An antibody Fv against acylphosphatase

Our target is an acylphosphatase from Bacillales: MEKNEVAHVIVSGRVQGVGFRYHTQFLANQLHIRGWVRNNDDGSVEVMAEGEQKAMEKFIAGLKKGPSRFAKVTDVYIEYLPNQEHFKDFRVLY

Our starting binder is an antibody Fv: VH: QVQLVQSGAEVKKPGASVKVSCKASGYIDDFLVIHWVRQAPGQGLEWMGYIFFVVDLTKYNEKFRGKATMTSDTSASTAYMELSSLRSDDTAVYYCARLDIPTLSLDYWGQGTTVTVSS VL: DIVMTQSPSTLSASVGDRVTITCKASQDISKYRAWYQQKPGKAPKLLISDTTKLQSGVPSRFSGSGSGTEFTLTISSLQPDDFATYFCQQADYSRWTFGQGTKLEIK

The two are predicted to dock like this:
Amino acid sequence: MEKNEVAHVIVSGRVQGVGFRYHTQFLANQLHIRGWVRNNDDGSVEVMAEGEQKAMEKFIAGLKKGPSRFAKVTDVYIEYLPNQEHFKDFRVLY
Amino acid sequence: QVQLVQSGAEVKKPGASVKVSCKASGYIDDFLVIHWVRQAPGQGLEWMGYIFFVVDLTKYNEKFRGKATMTSDTSASTAYMELSSLRSDDTAVYYCARLDIPTLSLDYWGQGTTVTVSS
Amino acid sequence: DIVMTQSPSTLSASVGDRVTITCKASQDISKYRAWYQQKPGKAPKLLISDTTKLQSGVPSRFSGSGSGTEFTLTISSLQPDDFATYFCQQADYSRWTFGQGTKLEIK
């Protein structure tokens, strides 16, 4: 039985200025993951993701691999949140 | 710099199948998305669908659902498109093209594969 | 489905002319608008993405503009290499739709 999950994700490495947010948005749309992605001031990329368990597993695996040869993911922090967020789409925040 | 090299021209009879390959090389992103685009003789460009390699997920233009089957071999950076139950109106040049994800545009194209279906 | 209609379908022009090709969508479209050039026997080549963004290696005489359901490709001073067929495209996460093409011919 598929379960709707909410995850807060911080991606560290060479992940800003390399199209990471737009690649994350594309990945999310393909997996029907809702939420948002943004650049943090410390150079990390922050993601809130909501979706079904199997889709979330694929989404996180994609983030860990990194979207392009210009991106270098060195760490991924994940916190699963207990409450539903009910995001309607997946947005790039500024 | 990305290069897309497609398999060679095919001549088929009605009812047969054909499988076209598209190998990506050069500076290939891990989020590789390959689109297929058809151009019938003397006609414009028609979007067929794509495959997103890292999640092995395909999206089809509804017109080609059931006609085209798109698959990939991630280890070889190669996309495949199989056309089934060929008819004469499937005669066309079939292009593969890479998606530039930030712009949703097709920035690198294969040379095209001519498929000719004649009775 | 979205229909992308280009005008004109055929355009005759001379070297040095300024030409404009227009693409109109049958319904609301996303911001993802592109222009491609295709020469006989060759694959299409991306010229403009995101409505106005010139691709690397494309001469600055090419430009794009537009908003809403209508967008344009402009060539400020035609060169011999520019005689080709041009396609507009709109994209969103579910569909990629091409216009029918505009053949730009030498006068």

Every structure and binding effect described here is a computed prediction, not a measurement. Binder residues carry H: or L: for the heavy or light chain, target residues have no prefix, and numbering runs sequentially along each chain.

The site has two parts. A helical stretch of the target, Y22 to L31, presents F26 to a cluster of hydrophobic binder side chains. Beside it, another helix leads through G62 and K65 into a loop, G66 to R69, which meets CDR-H1. Each step mutates the best design so far, which we call the baseline.

We begin with H:F31N, and our model suggests that it hinders recognition of the target. The phenylalanine lies among H23, L27, G62, G66 and P67. Asparagine hydrogen bonds to the P67 backbone but loses the rest of that pocket, probably because it is too small and polar to fill it. We keep the starting design.

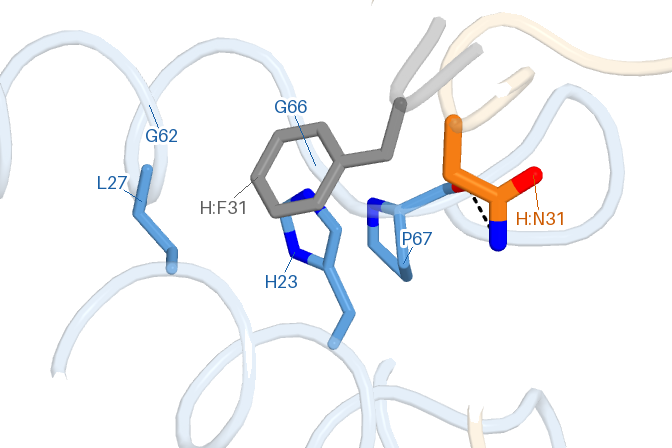
H:F31N beside H23, L27, G62, G66 and P67, with the old side chain gray, the new one orange and target residues blue. The close-ups each come from a single predicted structure, whose polar contacts are dashed; some don't hold up in repeat predictions, and the text doesn't count them.

Next come H:I28E and L:Y93H. In the prediction, this variant seems to bind about as strongly as the baseline, which stays. H:28 only grazes the target loop in either form. Histidine at L:93 still rests against Q25, F26 and N29, and trades a hydrogen bond to Q25 for bonds to N29 and Q30. The Q25 bond looks replaceable.

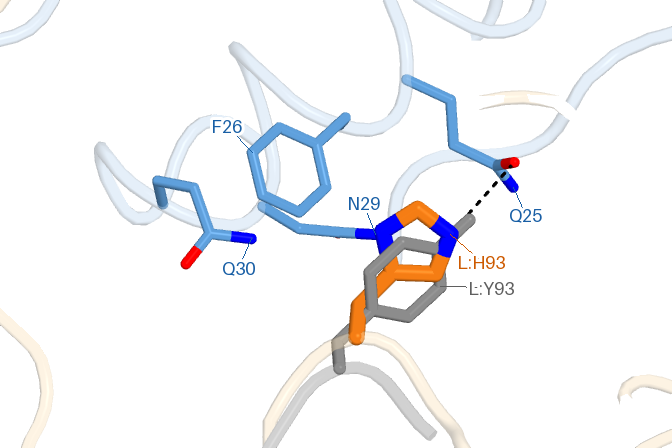
L:Y93H with target residues Q25, F26, N29 and Q30.

Now we assess H:F31Y with L:R95T, and predicted binding is stronger than the baseline's. Tyrosine keeps the phenylalanine's pocket contacts and adds a hydrogen bond to the G62 backbone, presumably through its hydroxyl. That is an attractive explanation, but L:R95T removes a positive charge and could matter even though neither residue there holds a lasting target contact. Both mutations are carried forward.

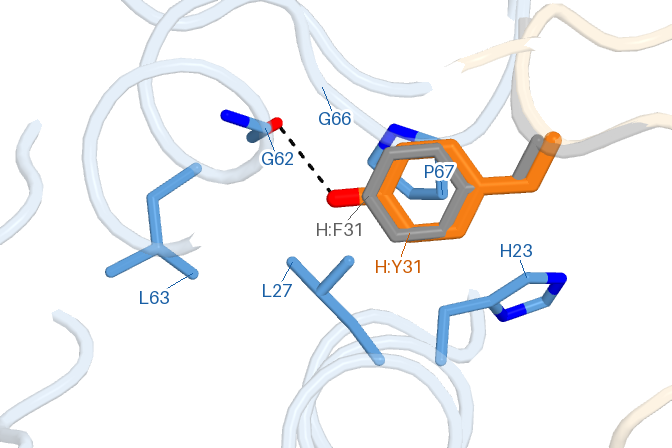
H:F31Y among target residues H23, L27, G62, L63, G66 and P67.

With H:D30Y and H:Y31W in place, the modelled binder appears to underperform the baseline. H:30 shifts its contact from K65 to S68. Tryptophan stays in the pocket and also reaches T24, but hydrogen bonds to the backbone of G66 instead of G62. Either rearrangement could be the cost, and we keep neither.

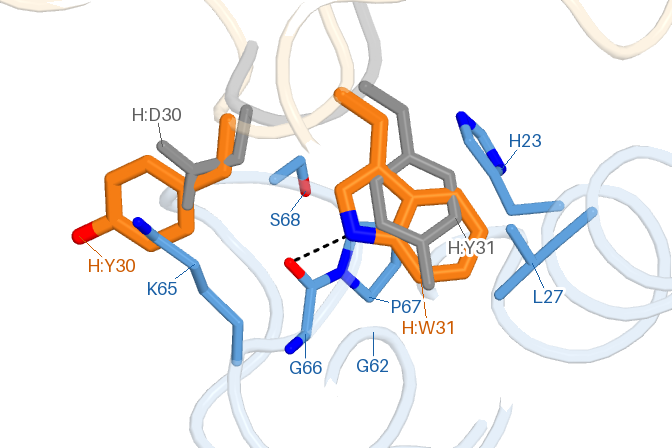
H:D30Y and H:Y31W near target residues H23, G62, K65, G66 and S68.

L:Y32N leaves predicted binding essentially unchanged. The tyrosine only brushes Q25, and asparagine makes no consistent contact, so there is probably little to lose at this edge. The baseline stands.

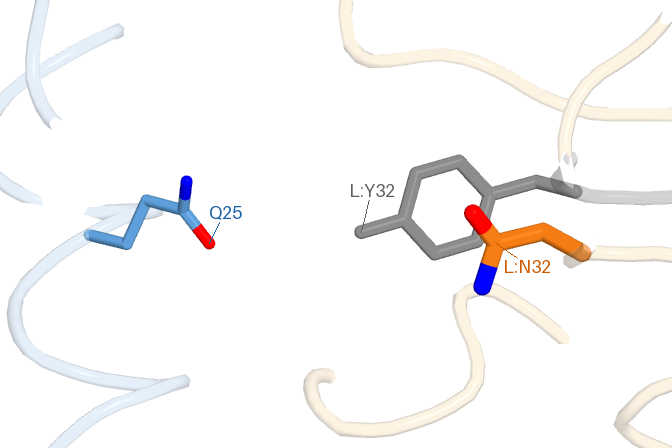
L:Y32N beside target residue Q25.

Our model suggests that H:Y27E together with H:P102D hinders recognition. Glutamate stays against R69 and forms a salt bridge with it, as H:D29 now does too. But where proline sits against H23, aspartate hardly reaches it or Y22. Losing proline's packing and rigidity may outweigh the salt bridges, which often bring little when exposed to water. We set this pair aside.

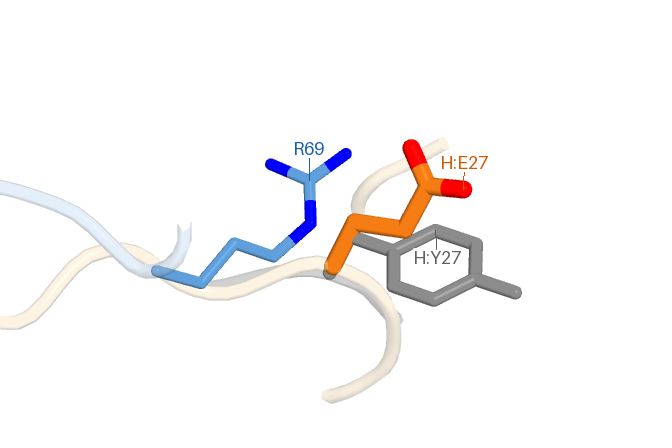
H:Y27E beside target residue R69.

Take H:D30L with H:F52W. This variant seems, by computation, to bind far less strongly than the baseline, and is dropped. Leucine gives up the K65 contact and the main-chain hydrogen bond to P67. Tryptophan retains F26 and L27 but touches H23 instead of Q30, while H:Y31 loses L27 and its bond to G62. The larger ring may be crowding H:Y31 in its pocket.

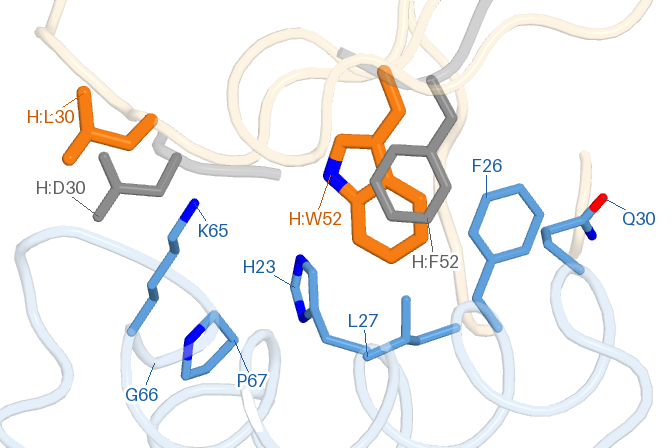
H:D30L and H:F52W with target residues H23, F26, L27, Q30, K65 and P67.

The variant assessed next pairs H:F52W with H:L104W, and its predicted binding is far weaker than the baseline's. At H:104, tryptophan keeps leucine's F26 contact and adds N29. H:W52 again moves from Q30 to H23, H:Y31 again loses L27, and H:D30, though unmutated, loses K65 and its bond to P67. The repeated pattern casts suspicion on H:F52W, although neither step tests it alone. The baseline holds.

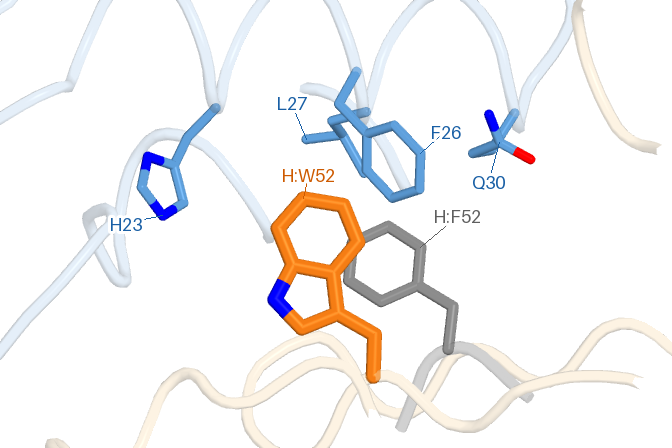
H:F52W with target residues H23, F26, L27 and Q30.

With H:D30N and H:D100N in place, the binder is predicted to outbind the baseline. Asparagine at H:30 preserves the aspartate's contacts and adds hydrogen bonds to the backbone of K65 and G66. Its amide can donate to backbone carbonyls, which a charged aspartate cannot. H:100 has no persistent target contact before or after, but removing its charge may also contribute. Both mutations join the baseline.

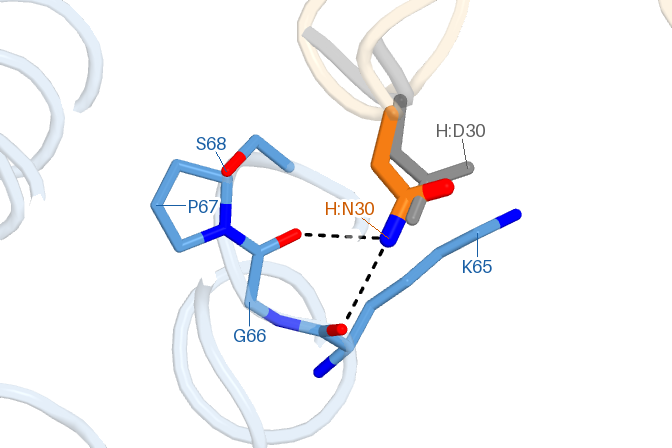
H:D30N alongside target residues K65, G66, P67 and S68.

Combining H:N30Q with H:L104R weakens computed binding. Glutamine, one carbon longer, bonds to the backbone of S68 and R69 instead of K65 and G66. Arginine still touches F26, but brings a charge into a hydrophobic cluster, and L:Y93 loses its own contact with that ring. Either change could be responsible, and neither is retained.

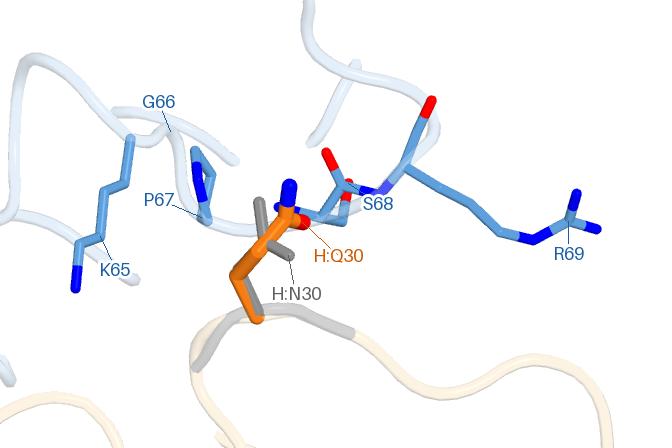
H:N30Q alongside target residues K65 through R69.

For H:I101V with H:L104N, our model suggests that recognition is greatly hindered. Valine retains isoleucine's contacts with H23 and F26, whereas asparagine at H:104 lets go of F26. L:Y93 also loses its packing against Q25 and a backbone hydrogen bond with Q30. Thinner hydrophobic cover around F26 is a plausible cause, and we stay with the baseline.

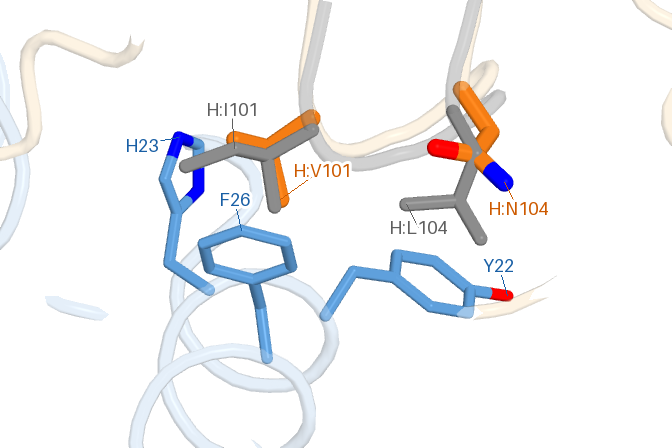
H:I101V and H:L104N with target residues Y22, H23 and F26.

Now consider H:D29I with H:N30Y, which in the model seems to bind less strongly than the baseline. Aspartate rests on S68, while isoleucine merely skims it. Tyrosine spreads across K65, P67, S68 and R69, but forfeits asparagine's hydrogen bonds to the K65 and G66 backbone. Broader contact may be a poor substitute for those bonds. We leave both mutations behind.

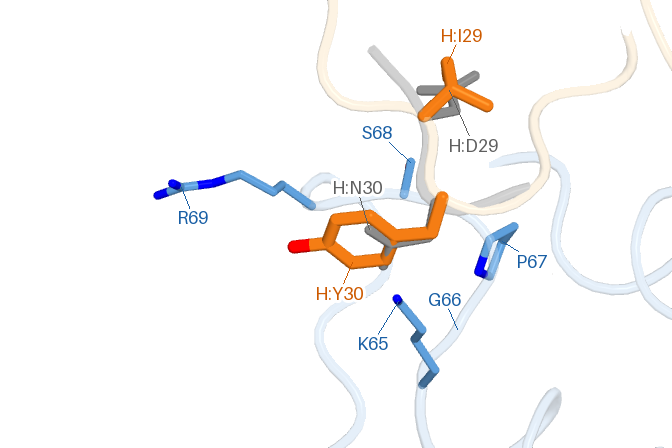
H:D29I and H:N30Y alongside target residues K65 through R69.

Here we assess H:V33Y with H:F52L, and binding is expected to be far weaker than the baseline's. Tyrosine touches F26, as valine does. Leucine, however, gives up phenylalanine's contacts with F26 and Q30 and scarcely reaches L27. The missing ring may leave a gap against the helix, though added bulk at H:33 could also hurt. The baseline is unchanged.

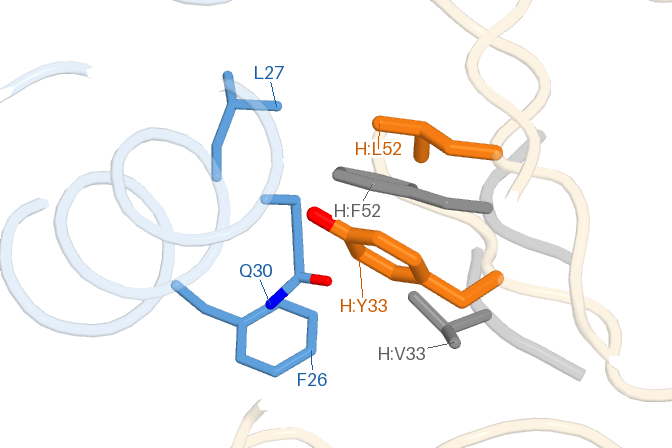
H:V33Y and H:F52L with target residues F26, L27 and Q30.

With L:Y93F in place, the modelled binder appears to outbind the baseline, and this mutation can take the credit alone. The ring still lies against Q25, F26 and N29, and the backbone hydrogen bond with Q30 survives. Only the hydroxyl and its bond to Q25 disappear. The contacts do not explain the gain, though perhaps that bond never repays the cost of taking the hydroxyl out of water. We carry L:F93 forward.

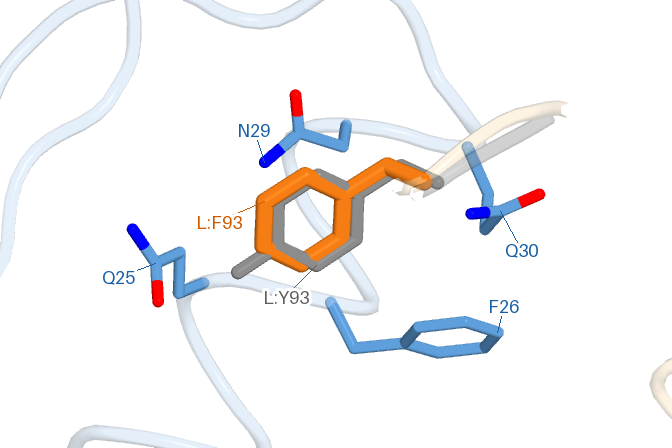
L:Y93F with target residues Q25, F26, N29 and Q30.

H:Y27Q leaves predicted binding about where it is. Glutamine lies against R69 as tyrosine does, while H:D29 gains a hydrogen bond to the R69 backbone and H:N30 loses its packing against P67. An aromatic ring seems unnecessary here, but with no clear gain we keep the tyrosine.

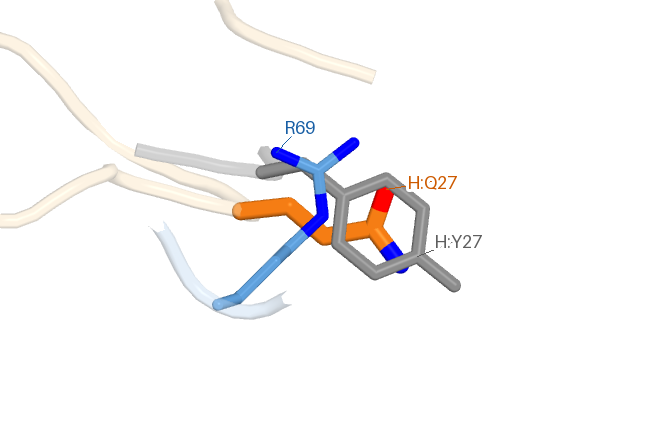
H:Y27Q beside target residue R69.

The best design therefore carries H:D30N, H:F31Y, H:D100N, L:Y93F and L:R95T. It is predicted to bind far better than the start, and its interface is modelled with confidence.

Here is its sequence: VH: QVQLVQSGAEVKKPGASVKVSCKASGYIDNYLVIHWVRQAPGQGLEWMGYIFFVVDLTKYNEKFRGKATMTSDTSASTAYMELSSLRSDDTAVYYCARLNIPTLSLDYWGQGTTVTVSS VL: DIVMTQSPSTLSASVGDRVTITCKASQDISKYRAWYQQKPGKAPKLLISDTTKLQSGVPSRFSGSGSGTEFTLTISSLQPDDFATYFCQQADFSTWTFGQGTKLEIK

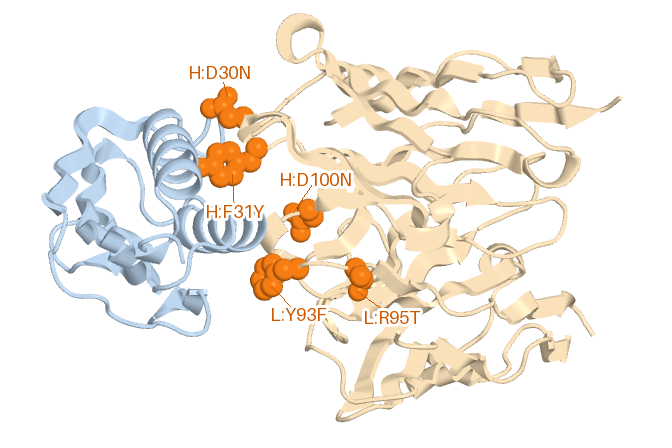
The whole final complex, with the target pale blue, the binder pale orange and side chains that differ from the start as orange spheres.

So what does this target want? Around its F26, the predictions favor close hydrophobic cover from H:V33, H:L99, H:I101 and H:L104, with phenylalanines at H:52 and L:93. Toward its loop, they favor side chains that hydrogen bond to the backbone: tyrosine at H:31, filling the pocket and reaching G62, and asparagine at H:30, reaching K65 and G66. Those two preferences are inferred from paired mutations, each accompanied by the loss of a charge outside the direct contacts.

Edge positions such as H:27 and L:32 look more forgiving. The predictions disfavor a small polar residue at H:31 and, with the same caution about pairs, tryptophan there, bulkier residues at H:30, tryptophan or leucine at H:52, aspartate in place of H:P102, and polar or charged side chains at H:104.